Side-chain changes in a nanobody designed against a NifU family protein

The target is a NifU family protein from Actinomycetota, possibly a single domain of it.

Target sequence: MLDEATIVLALDEVRSLVQADGGDMELVGLDADSVRLRLVLEGASCEECVMPRDFLEQIALDVLKRNVPGVAAVSIDDPREHPGYVPSEH

Starting nanobody, numbered sequentially: QLQLVESGGGLVQPGGSLRLSCEASGFTVSSTAMYWYRQAPGKQRELVAFINKAGYTANADSVKGRFTISRDNAKNTVYLQMNSLRPEDTAIYYCAKPASIDGRLGEYWGKGTPVTVSS

A model of the two together, with the target as the first chain:
Amino acid sequence: MLDEATIVLALDEVRSLVQADGGDMELVGLDADSVRLRLVLEGASCEECVMPRDFLEQIALDVLKRNVPGVAAVSIDDPREHPGYVPSEH
Amino acid sequence: QLQLVESGGGLVQPGGSLRLSCEASGFTVSSTAMYWYRQAPGKQRELVAFINKAGYTANADSVKGRFTISRDNAKNTVYLQMNSLRPEDTAIYYCAKPASIDGRLGEYWGKGTPVTVSS
Repeated sequence: MLDEATIVLALDEVRSLVQADGGDMELVGLDADSVRLRLVLEGASCEECVMPRDFLEQIALDVLKRNVPGVAAVSIDDPREHPGYVPSEH
Repeated sequence: QLQLVESGGGLVQPGGSLRLSCEASGFTVSSTAMYWYRQAPGKQRELVAFINKAGYTANADSVKGRFTISRDNAKNTVYLQMNSLRPEDTAIYYCAKPASIDGRLGEYWGKGTPVTVSS
């Protein structure tokens, strides 16, 4: 059984990766052993520079497994992969 | 004018090591993310390593523990250290940076440097 408060604390490390580029990461939901996240890009100066979804998921899973026993999977909703995606202009 | 020039590829035996270099001009490697891709004959391009602006690195599962991306900002160069090479690592290796082209994700990448791992 995954505890939301513990997950949020562990996610600070993952968030820092994308915050360096002006992005962020939000917790969307928890399942029995899975964590669902959303990549936030509105603040990023170079949305294309933010780590690809596959790599972010690998890191997030490693971080969460290290800090939160019972996590088996992470999925990230990445707006760059949505139909009709257009990078923000700055 | 942006330019990426890869070097350091060659023929190596299984279990061996190579260090690839990617010298950039027209931009600063520390101002953007940098990638290493590879493409074997008849296969799709595969992203193998990534470094962000802050220097955080990631690798594909297929090369995790064996390949390490790094950069030297003073030389404006990105490296890929490849250890414990296998025949499956045979490919042309490309250095790349992300770009937005006509509102879509894209990359600038060089001509590549070939790596052959053969017994």

Every structure and effect described here is a computed prediction, not a measurement.

The first variant makes the change P98H in the nanobody's CDR3 loop, where Pro98 rests against the target's Glu48 and Cys49. Placed in the starting design, our initial reference, it shifts predicted binding unfavorably. No reliable pose emerges, so the cause is uncertain, though histidine may fit poorly where compact, rigid proline sat.

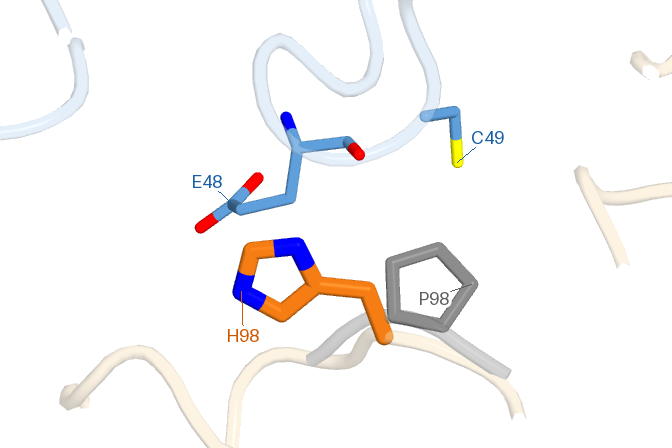
P98H laid onto the reference pose, with the old side chain gray, the new one orange, and target residues Glu48 and Cys49 blue. Each close-up shows one of several predicted models, with close polar atoms joined by dashes; the description keeps to bonds found in a majority of the models.

Let's talk about F50E, Y56A and L105D together. In CDR2, Phe50 lies against the target's Met51, Pro52 and Phe55, and Tyr56 against its Leu17. In CDR3, Leu105 meets the target's Glu48, Arg80 and Tyr85. The combination badly hurts predicted binding and leaves the pose uncertain. Trading large, mostly nonpolar side chains for two acids and an alanine probably strips away packing, but no single change can be blamed.

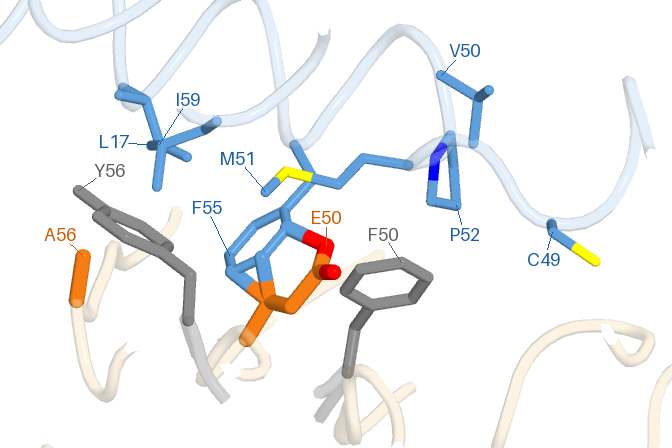
F50E and Y56A, with target residues including Leu17, Met51, Pro52 and Phe55.

Here's what Y56D does by removing the ring that touches the target's Leu17: it keeps predicted affinity about the same, and the reference stays. Asp56 only grazes the target's Ala20. Other contacts rearrange, and the nanobody's Lys64 loses its salt bridge to the target's Asp62. The contacts don't explain the even result, but the tyrosine appears dispensable.

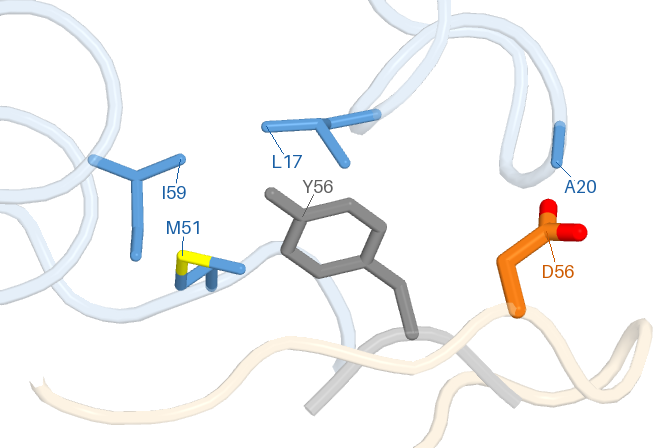
Y56D, with target residues Leu17, Ala20, Met51 and Ile59.

P98S returns to the proline beside the target's Glu48 and Cys49. In the reference, it moves predicted binding the unfavorable way, with no dependable pose. Since small serine and larger histidine both lose ground, bulk alone is an unlikely explanation. Proline's restricted backbone may help hold CDR3 in shape.

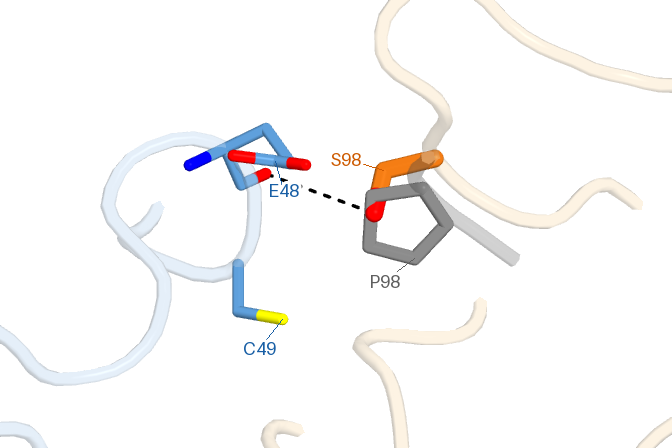
P98S, with target residues Glu48 and Cys49.

Now consider Y56I, another replacement for the tyrosine on the target's Leu17. It helps predicted binding, and this variant becomes the reference. Ile56 keeps the Leu17 contact, while the nanobody's Phe50 gains one with the target's Val50. A compact, branched hydrocarbon plausibly suits the leucine and lets the neighboring surfaces settle together.

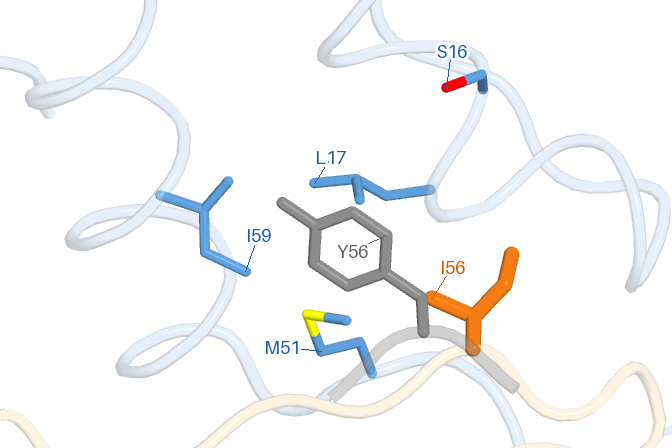
Y56I, with target residues Ser16, Leu17, Met51 and Ile59.

The next variant combines K53R, P98L and R104Y. Lys53 in CDR2 brushes the target's Asp21 and Ser45, Pro98 sits on its Glu48 and Cys49, and Arg104 in CDR3 just reaches its Pro87. Together, the changes sharply lower predicted affinity.

Arg53 hydrogen-bonds to the target's Ser45 and leans on its Cys49, Leu98 meets its Pro52, and Tyr104 skims its Tyr85. The pose shifts, and the nanobody's Phe50 and Ala58 lose some packing. Given the earlier results, losing Pro98 is a reasonable suspect, though this variant does not isolate it.

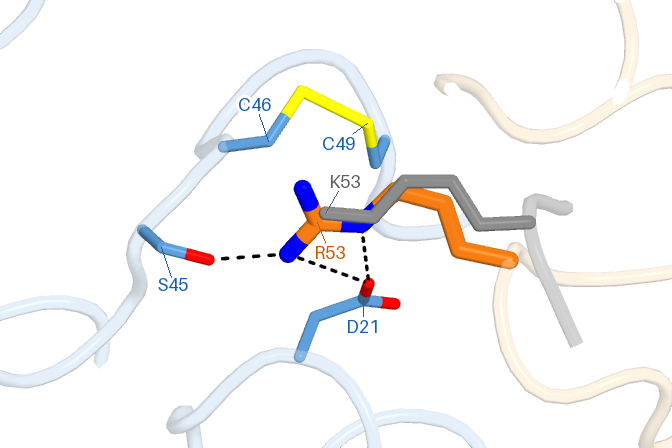
K53R in the combined variant, with target residues Asp21, Ser45, Cys46 and Cys49.

K53R alone replaces the lysine that lightly touches the target's Asp21 and Ser45. Placed in the reference, it shifts predicted binding favorably and is carried forward alongside Y56I. Arg53 forms a salt bridge with Asp21, hydrogen-bonds to Ser45 and rests against the target's Cys49. Arginine's broad, charged tip can engage several partners at once, which likely explains the gain.

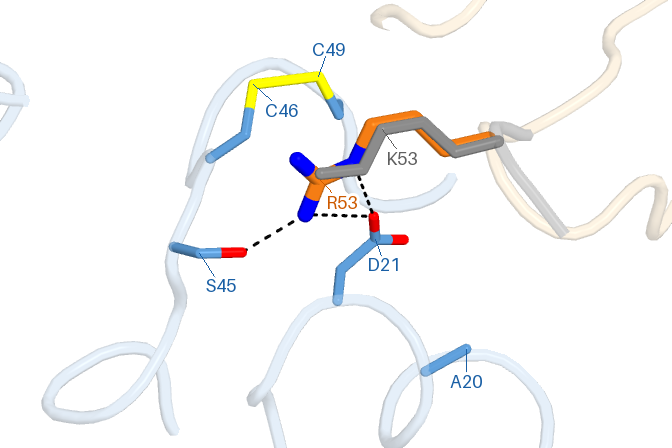
K53R alone, with target residues including Asp21, Ser45 and Cys49.

Let's turn to F50M, N59G and R104H. Phe50 now covers the target's Val50, Met51, Pro52 and Phe55. Asn59 in CDR2 grazes the target's Phe55 and Gln58, and Arg104 its Pro87. This set greatly hurts predicted binding.

Met50 retains only Met51 and Phe55, Gly59 stays in faint contact, and His104 has no steady partner. The backbone hydrogen bond from the nanobody's Asp61 to the target's Gln58 also disappears. Flexible methionine may cover the nonpolar patch less well than a flat ring, though the other changes could contribute.

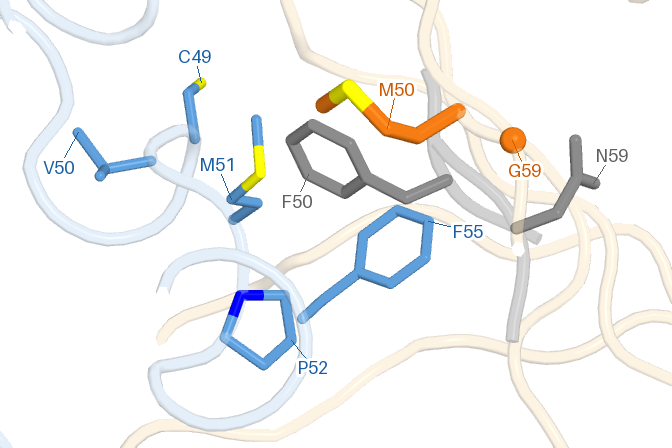
F50M and N59G, with target residues including Val50, Met51, Pro52 and Phe55.

Ala33 in CDR1 tucks against the target's Cys49. Here's what A33F does to the nanobody: it lowers predicted affinity by a wide margin. Phe33 reaches the target's Met51 instead, and the pose moves. The nanobody's Tyr35 and Tyr37 gain contacts, but its Leu47 and Phe50 both lose the target's Pro52, and Phe50 also loses Val50. The ring probably needs more room than the original arrangement allows.

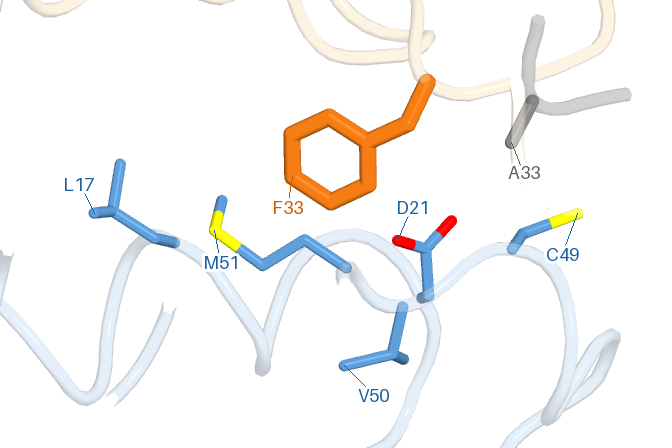
A33F, with target residues including Cys49, Val50 and Met51.

T57A, N59Y and A99R come as a group. In CDR2, Thr57 has no steady target contact and Asn59 skims the target's Phe55 and Gln58, while Ala99 in CDR3 brushes its Glu48. Added to the reference, they shift predicted binding unfavorably.

Tyr59 makes a backbone hydrogen bond to Gln58, but Ala57 and Arg99 find no lasting partner. In the nanobody's framework, Ala60 comes off the target's Phe55 and Asp61 off its Gln58. Those losses may outweigh the new bond.

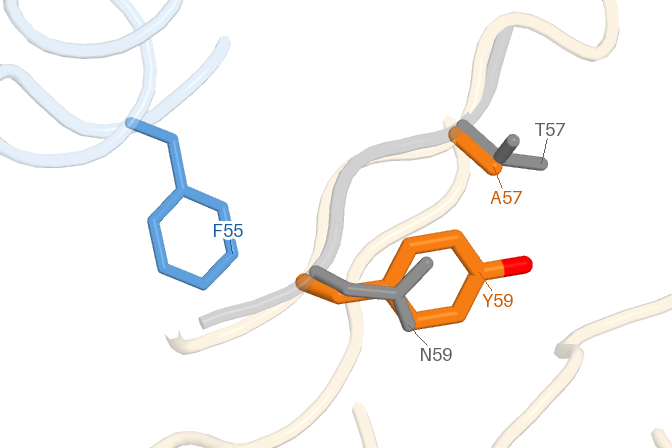
N59Y and T57A, with target residue Phe55.

Let's talk about A33D, which puts an acid in place of the alanine against the target's Cys49. It severely hurts predicted binding. Asp33 still touches Cys49 and forms hydrogen bonds with the target backbone at Cys49 and Met51, but it sits near the target's Asp21, another negative charge.

The pose shifts, with the same packing losses at the nanobody's Leu47 and Phe50 as in A33F. Repulsion may add to the cost, but such similar disruption from very different side chains suggests a shortage of space.

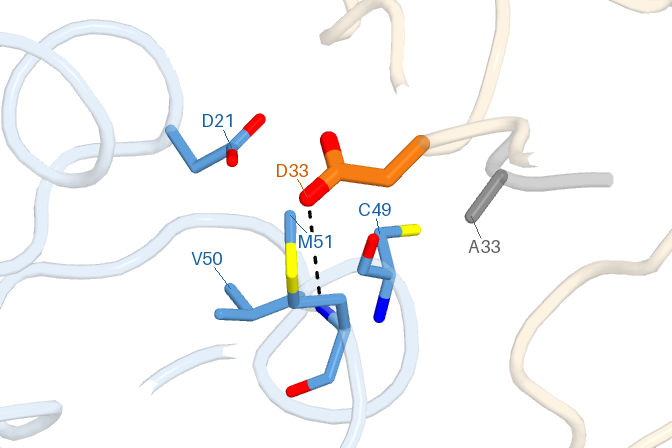
A33D, with target residues Asp21, Cys49, Val50 and Met51.

Next are F50I, A58S and S100T. Phe50 spans the target's Val50, Met51, Pro52 and Phe55, and Ala58 in CDR2 shares Met51 and Phe55. Ser100 in CDR3 lightly touches the target's Glu48 and Pro87. Their joint effect is a steep drop in predicted affinity.

Ile50 keeps only Met51 and Phe55, Ser58 lies against the target's Phe55 and Ile59, and Thr100 hydrogen-bonds to its Glu48. Framework residues Leu47, Ala60 and Asp61 each lose contact with a part of the target. As with methionine, reduced coverage at nanobody position 50 is a plausible cause, though not an isolated one.

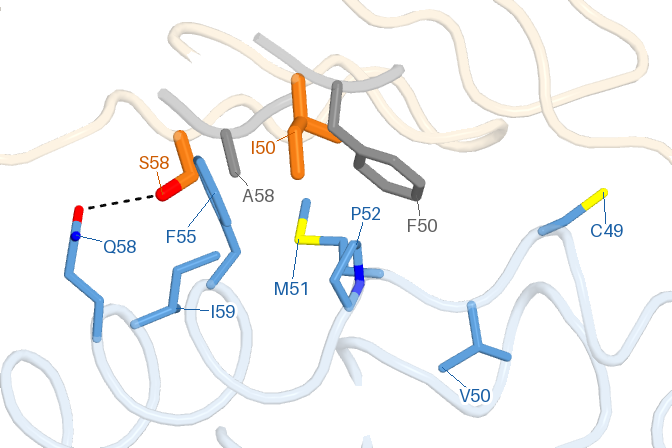
F50I and A58S, with target residues including Met51, Pro52, Phe55 and Ile59.

N52Q lengthens a CDR2 asparagine that only grazes the target's Leu17, Asp21 and Cys49. In the reference, it produces a large unfavorable shift in predicted binding. Gln52 hydrogen-bonds to the Leu17 backbone and touches the target's Met51, while the nanobody's Phe50 loses the target's Val50. These contacts don't readily explain so large a drop, though the longer side chain may crowd a snug site.

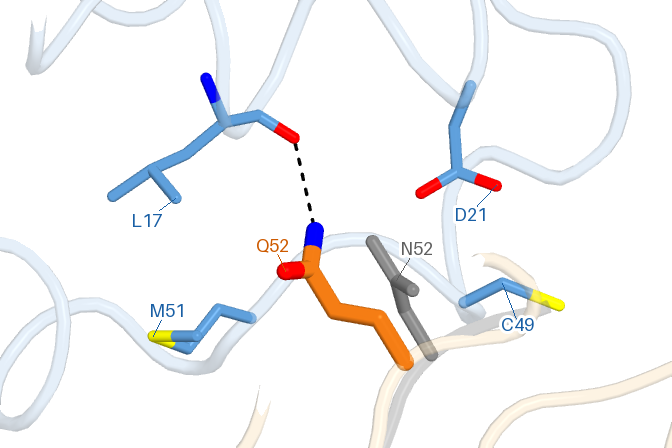
N52Q, with target residues Leu17, Asp21, Cys49 and Met51.

Now take R53Y, which replaces the arginine engaging the target's Asp21, Ser45 and Cys49. It hurts predicted binding a great deal. Tyr53 simply rests against Asp21, without the salt bridge, hydrogen bond or Cys49 contact. A bulky, neutral ring is probably a poor neighbor for that carboxylate.

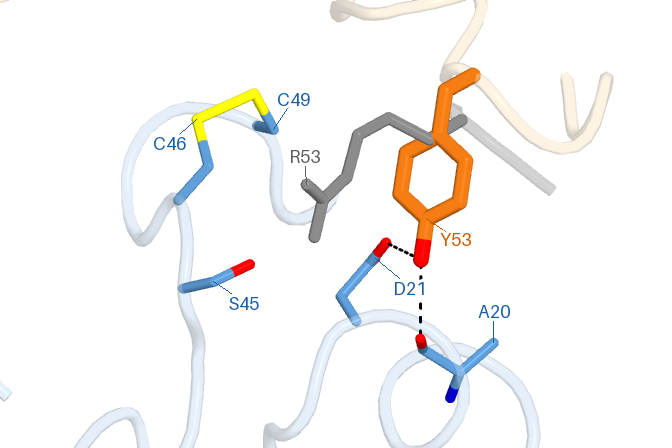
R53Y, with target residues including Asp21, Ser45 and Cys49.

Y35H, R53S and S100R alter all three loops. Tyr35 in CDR1 now just brushes the target's Glu48, Arg53 holds its Asp21, Ser45 and Cys49, and Ser100 skims its Glu48 and Pro87. Here's what the trio does: it raises predicted affinity, making this variant the reference.

Arg100 forms a salt bridge with the target's Glu48, lies along Glu48 and Pro87, and hydrogen-bonds to the backbone of its Ser88. His35 only grazes the target's Pro52, and Ser53 its Asp21. The new arginine's contacts may compensate for those given up at position 53, but the credit belongs to the set. The Asp21 salt bridge appears optional in this setting.

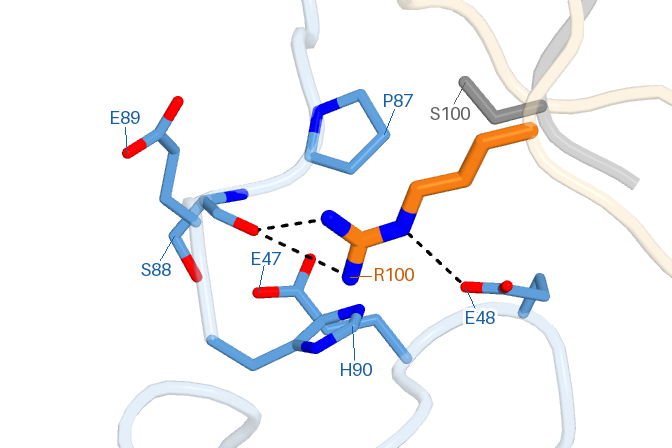
S100R, with target residues including Glu48, Pro87 and Ser88.

Another variant carries F50I, R100G and L105I. Phe50 covers the target's nonpolar patch around Met51, Arg100 engages its Glu48, Pro87 and Ser88, and Leu105 lies against its Glu48, Arg80, Tyr85 and Pro87. Placed in the reference, these changes make predicted binding far less favorable. There is no trustworthy pose to inspect, but removing both the aromatic ring and the arginine likely weakens separate parts of the interface at once.

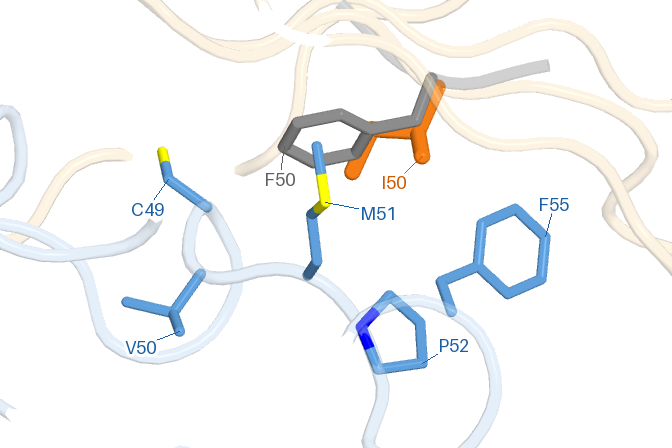
F50I, with target residues including Val50, Met51, Pro52 and Phe55.

Let's look at A33I, N59V and R104L. Ala33 sits against the target's Cys49, Asn59 brushes its Phe55 and Gln58, and Arg104 grazes its Tyr85 and Pro87. The combination badly hurts predicted binding, and the pose is again uncertain. Crowding at nanobody position 33 would fit the results for phenylalanine and aspartate, although the other changes may share responsibility.

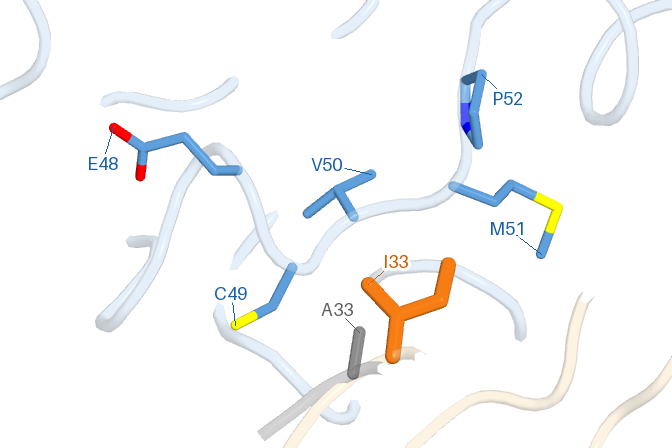
A33I, with target residues including Cys49, Val50 and Met51.

The best design overall differs from the start by Y35H, K53S, Y56I and S100R. Its predicted binding is far better than the starting nanobody's, and its interface is modelled with confidence.

Final sequence: QLQLVESGGGLVQPGGSLRLSCEASGFTVSSTAMHWYRQAPGKQRELVAFINSAGITANADSVKGRFTISRDNAKNTVYLQMNSLRPEDTAIYYCAKPARIDGRLGEYWGKGTPVTVSS

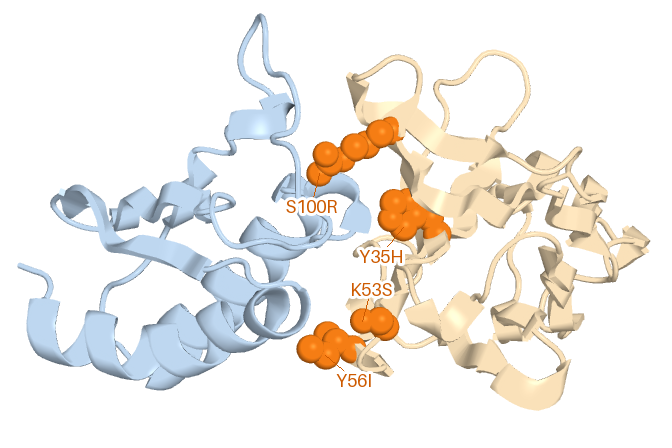
The whole final complex, with the target pale blue, the nanobody pale orange, and side chains that differ from the start as orange spheres.

For this target, the predictions favor broad nonpolar coverage of its Val50, Met51, Pro52 and Phe55. The nanobody supplies that with aromatic Phe50, supported by Leu47, Ala58 and Ala60, while branched Ile56 suits the target's Leu17. They also favor small Ala33 against the target's Cys49, short Asn52 in CDR2, and rigid Pro98 in CDR3.

Around that core, the favored design pairs positive side chains with the target's acids: Arg100 with Glu48, and Lys64 with Asp62. Its Asp61 makes a backbone hydrogen bond to the target's Gln58, and its nonpolar Leu105 lies against the target's Glu48, Arg80, Tyr85 and Pro87. At nanobody position 53, arginine improves on lysine, and serine is accommodated alongside His35 and Arg100.

The predictions argue against enlarging nanobody positions 33 or 52, replacing Pro98, or putting tyrosine at 53. Every variant lacking Phe50 also fares far worse, though each carries other changes. Above all, they favor additions that preserve the central packing, since several variants gain a hydrogen bond, lose part of that packing and end up behind.